User: The target is a MaoC-like protein from Bacillota, possibly a single domain of it: MPEYKYYEDYEIGEKQVTSSRTMTEADIRLFIGCSDNTHPVHVDEEYCKRHPAIKGCIVQGVLTLGVADGFMAREIGPSKVPTVHYGHDKVRYIKPVYPGDSIHCETEVIDKYEKNEQFGVVTWNVNVVNQNNEVVLFHIDKQYIGRRPADKKE

The starting design is a 94-residue minibinder: MEFKFAETYEYEDENGDKYTVYIYEKRFKDPFVDDGYLVEFKFIVKAPDGKEYEFSSKRYVDLEDENQYFSFYFRIGKNKPKVKVEYKVKYYDD

How does it sit on the target?

Expert: All structures and binding outcomes here are computed predictions, not measurements. The binder's fourth strand, from S56 to Y60, lies against target strands and meets K15, R92, E106, E108, N125 and F138. Binder D30, F32 and L38 rest on target I94, P96 and V135, respectively. Binder Y73, R75 and K82 reach the target loop holding E11 and I12. Each trial is compared with the parent, the best design so far.

User: What happens with F32L and K58P together?

Expert: Binder F32 rests on target P96, while K58 forms a salt bridge with target E106 and a backbone hydrogen bond to N125. The variant ranks far lower and has no reliable pose. Proline lacks both the charge and a backbone NH, and tends to disrupt strands, so it is a likely cause, though F32L may contribute.

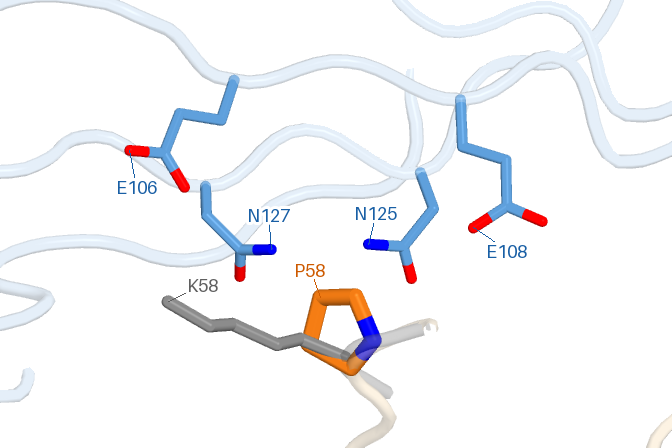
K58P laid onto the parent's pose near target E106, E108, N125 and N127, with the old side chain gray, the new one orange and target residues blue. Throughout, dashed lines are the polar contacts of just the one model drawn; the text follows the consensus of the predictions, so the two can differ.

User: And S56T?

Expert: Binder S56 hydrogen-bonds through its backbone to target K15. The change is predicted to be neutral, so the parent stays. Threonine keeps that bond, which probably depends little on an extra side-chain methyl.

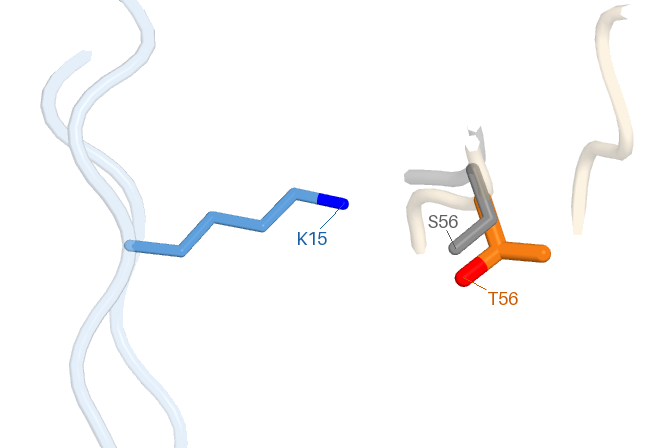
S56T beside target K15.

User: How do L38D and K82R fare as a pair?

Expert: Binder L38 lies against target V135. K82 touches and forms a salt bridge with target E11, and hydrogen-bonds to the backbone of I12. By the model, this variant is much less likely to bind, and its placement is uncertain. Arginine preserves the charge, whereas aspartate puts a charge against a nonpolar valine, making L38D the likelier, though unproven, cause.

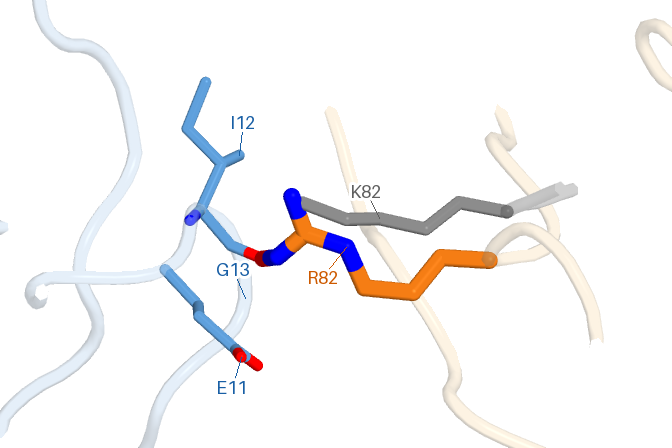
K82R near target E11, I12 and G13.

User: What about S56P?

Expert: The serine again offers its backbone bond to target K15. Proline ranks lower, with no dependable pose. Since threonine is tolerated, the trouble probably lies in proline's ring, which restricts the backbone and removes its NH.

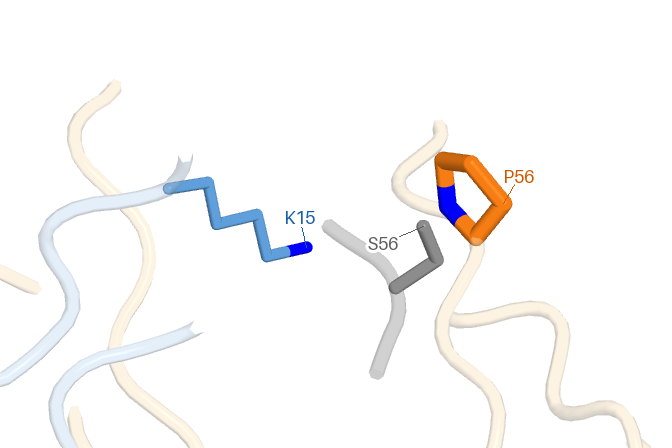
S56P beside target K15.

User: What does R59L do?

Expert: Binder R59 forms a salt bridge with target E108. Leucine is predicted to be strongly deleterious, and the model cannot place the binder with confidence. A nonpolar side chain presumably leaves that glutamate without a needed partner.

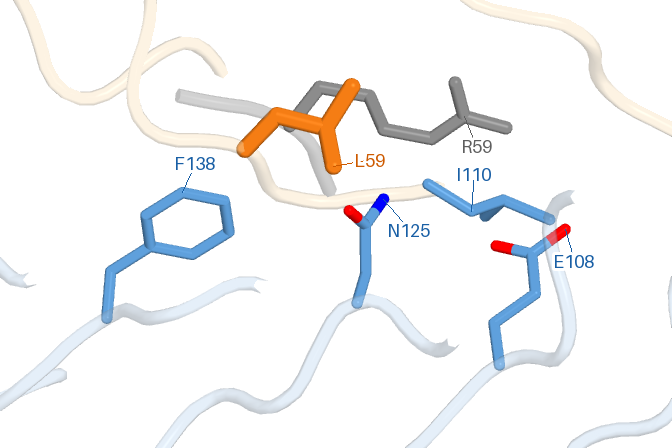
R59L near target E108, I110, N125 and F138.

User: And S57R?

Expert: Binder S57 hydrogen-bonds to the same target E108. The variant ranks lower and lacks a convincing pose. Although its charge complements glutamate, arginine may be too long for this spot, or be repelled by target K15 and binder R59.

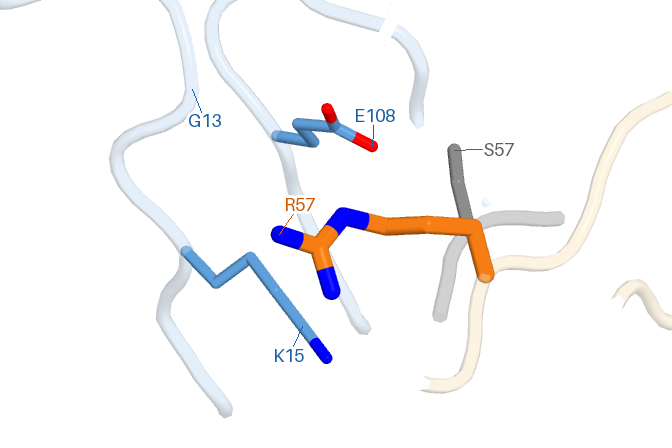
S57R near target G13, K15 and E108.

User: How about E86I?

Expert: Binder E86, on the sixth strand, makes no lasting contact with the target. The variant ranks about level with the parent and is not kept. Isoleucine also stays off the interface, which likely explains the result. Elsewhere, binder D30 gains contact with target K95, and F32 with A53, to no evident benefit.

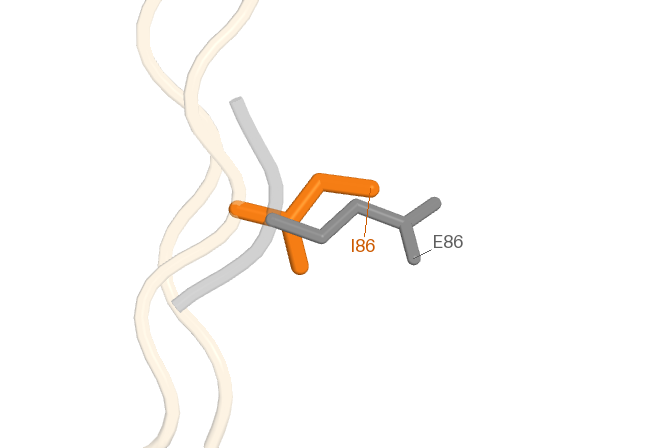
E86I, with no target residue close enough to be drawn.

User: What comes of Y60F with K82L?

Expert: Binder Y60 lies against target R92 and F138, and K82 has its contacts with target E11 and I12. The pair is predicted to be beneficial and becomes the parent. F60 keeps both of the ring's partners, while L82 still touches E11 but gives up the salt bridge and hydrogen bond. Dropping the tyrosine hydroxyl may suit a partly nonpolar pocket, but the contacts do not explain the gain, and neither change can be credited alone.

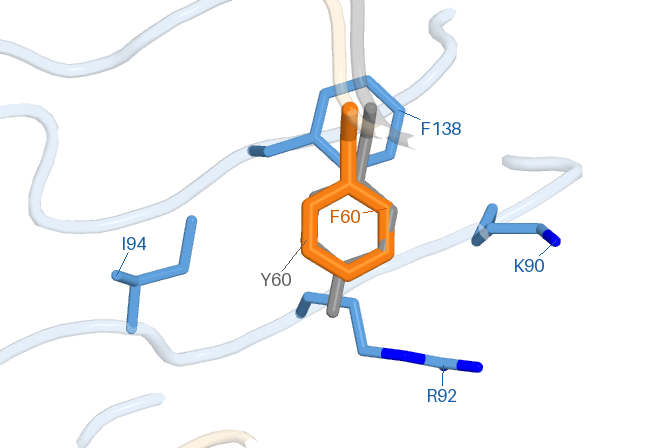
Y60F among target K90, R92, I94 and F138.

User: From there, what about K58Q and F60H?

Expert: In this parent, binder K58 pairs with target E106 and makes backbone bonds to N125 and N127, while F60 rests on R92 and F138. The variant ranks far lower, and no trustworthy pose emerges. Glutamine removes a charge and histidine makes the ring smaller and more polar, so either could be responsible.

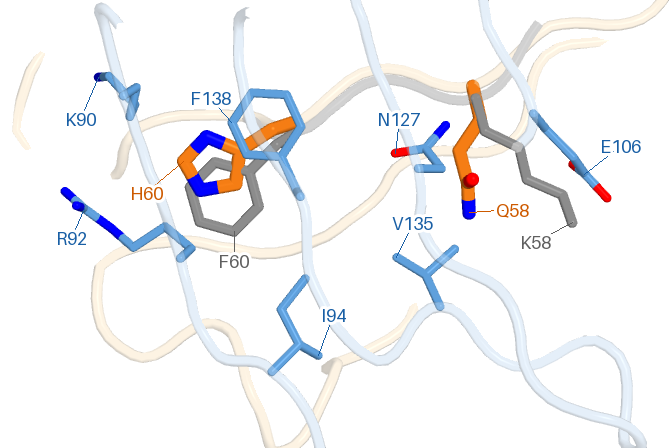
K58Q and F60H laid onto the parent's pose near target K90, R92, I94, E106, N127, V135 and F138.

User: And K58R alone?

Expert: It replaces the same lysine, bound to target E106, N125 and N127. Arginine makes the design more likely to bind, by the model, and is carried forward. It keeps those interactions, adds hydrogen bonds to the backbone and side chain of target N133, and leans on V135. Its longer reach and broad guanidinium group probably let it serve several partners at once.

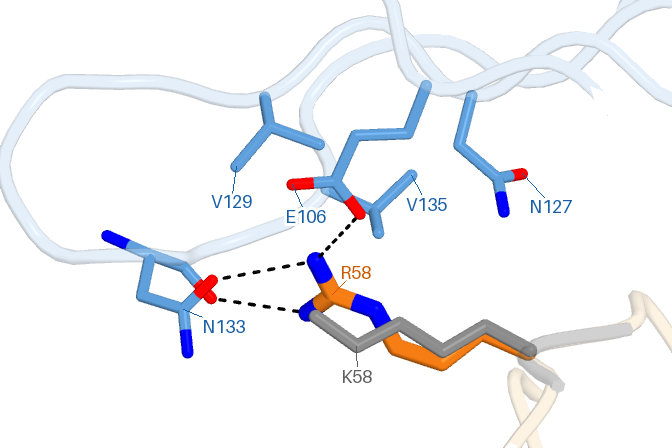
K58R among target E106, N127, V129, N133 and V135.

User: How do V33I and R75S turn out?

Expert: Binder V33 touches target I94, and R75 forms a salt bridge with target E11. Together the changes are predicted to be strongly deleterious. I33 still touches I94, but S75 has no stable contact, and binder L82 loses its hold on E11 too. Releasing that target loop is the likelier cause, although V33I is not tested separately.

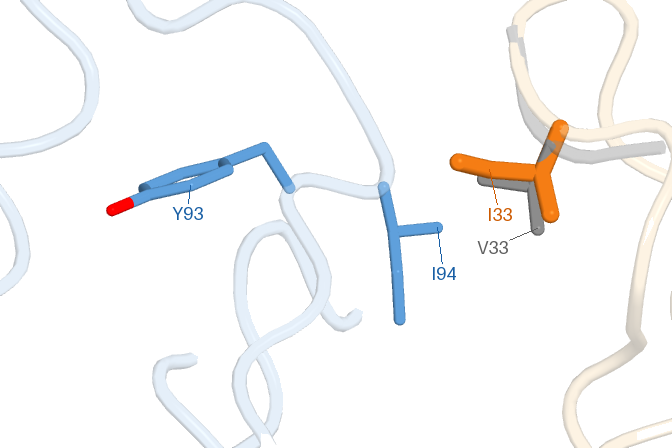
V33I beside target Y93 and I94.

User: What about F32I?

Expert: In the current parent, binder F32 sits against target A53 and P96. Isoleucine ranks lower and makes no persistent contact with the target. The shorter, branched side chain probably cannot span the surface that the flat ring covers.

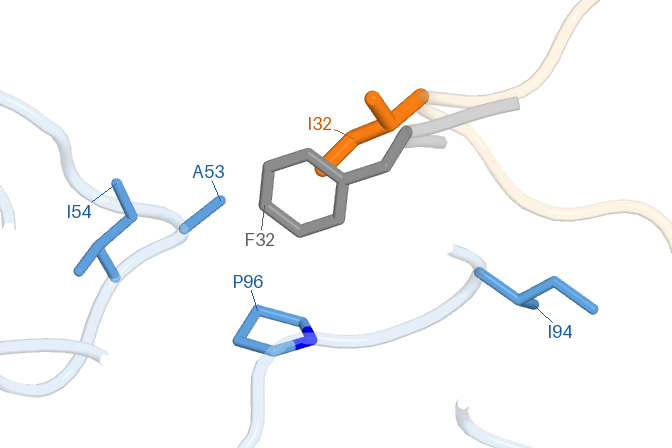
F32I near target A53, I54, I94 and P96.

User: And L38I?

Expert: Binder L38, on the third strand, rests on target V135. This variant ranks higher and takes over as the parent. I38 touches both V135 and target I94. Branching closer to the backbone suits strands and seems to fit this nonpolar patch better.

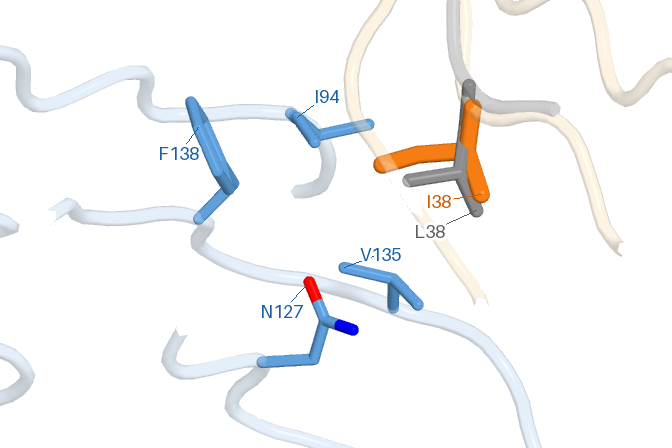
L38I among target I94, N127, V135 and F138.

User: What do F28Q and P31I do together?

Expert: Both are binder loop residues with no consistent target contact. The pair is predicted to be beneficial, and both changes are kept. Q28 lies against target E134 and V135 and hydrogen-bonds to the V135 backbone, while I31 meets target I94. Binder F32 gains a backbone-to-backbone bond with I94, and D30 trades a salt bridge with target K95 for a backbone bond to it. Removing proline may let the loop settle closer, but the two contributions cannot be separated.

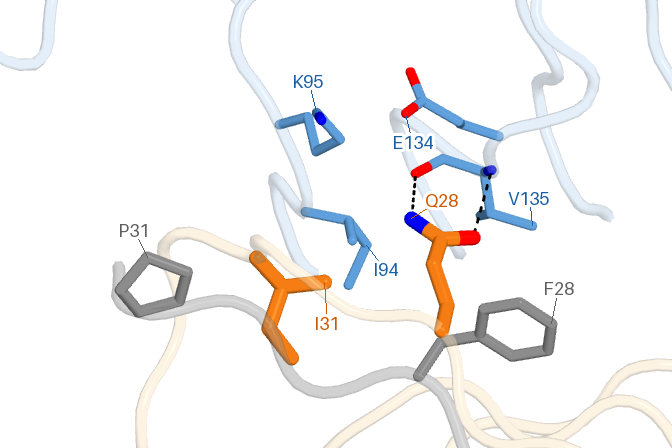
F28Q and P31I near target I94, K95, E134 and V135.

User: How about R58M with L82V?

Expert: Binder R58 here engages target E106, N125, N127, V129, N133 and V135, and L82 touches target E11. By the model, the variant is less likely to bind, so the parent stands. M58 retains the backbone bonds and the V135 contact, but loses the salt bridge, the N133 bonds and V129. V82 no longer stays in touch with the target. Losing arginine's polar network probably matters, though the shorter valine may share the blame.

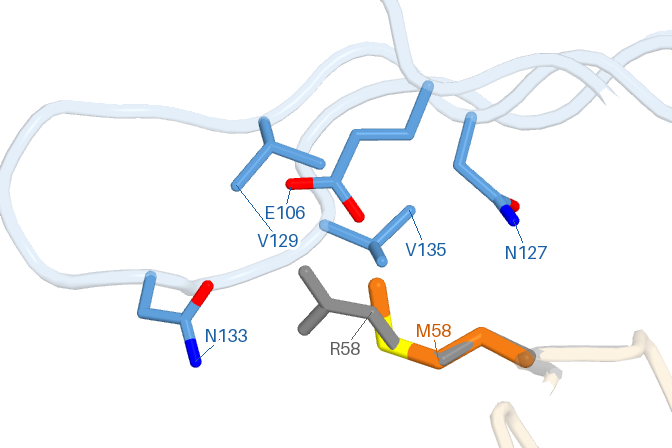
R58M near target E106, N127, V129, N133 and V135.

User: Which design is best overall?

Expert: It carries F28Q, P31I, L38I, K58R, Y60F and K82L, ranks far higher than the start and has a confidently predicted interface. Its sequence is: MEFKFAETYEYEDENGDKYTVYIYEKRQKDIFVDDGYIVEFKFIVKAPDGKEYEFSSRRFVDLEDENQYFSFYFRIGKNKPLVKVEYKVKYYDD

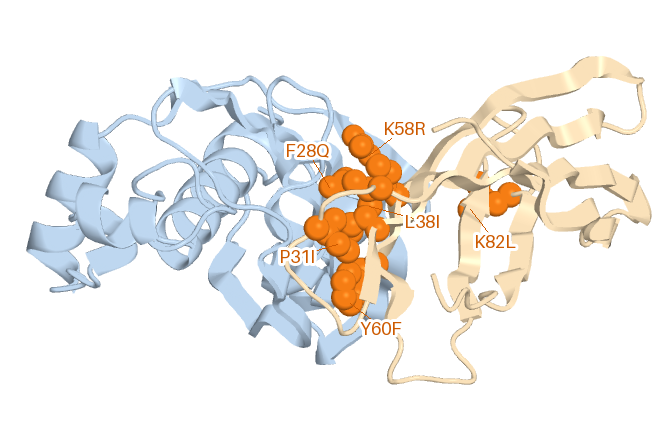
The whole final complex, with the target pale blue, the binder pale orange and side chains that differ from the start as orange spheres.

User: What does this target want from a binder?

Expert: The predictions favor a regular fourth strand with positive side chains facing the target's glutamates: arginine at binder 58 for E106 and N133, and at 59 for E108. Serine suits 57, and serine or threonine suits 56. Phenylalanine at 60 fits against target R92 and F138, though its support comes from a paired change.

Around target A53, I94, P96 and V135, they favor nonpolar shapes that fit closely, with phenylalanine at binder 32 and isoleucine at 38. Q28 and I31 are favored as a pair. At target E11, binder R75 appears worth keeping, while 82 can do without a charge.

The predictions argue against proline at 56, arginine at 57, leucine at 59 and isoleucine at 32. With less certainty, because these changes come in pairs, they also disfavor aspartate at 38, histidine at 60 and giving up the positive charge at 58 or 75.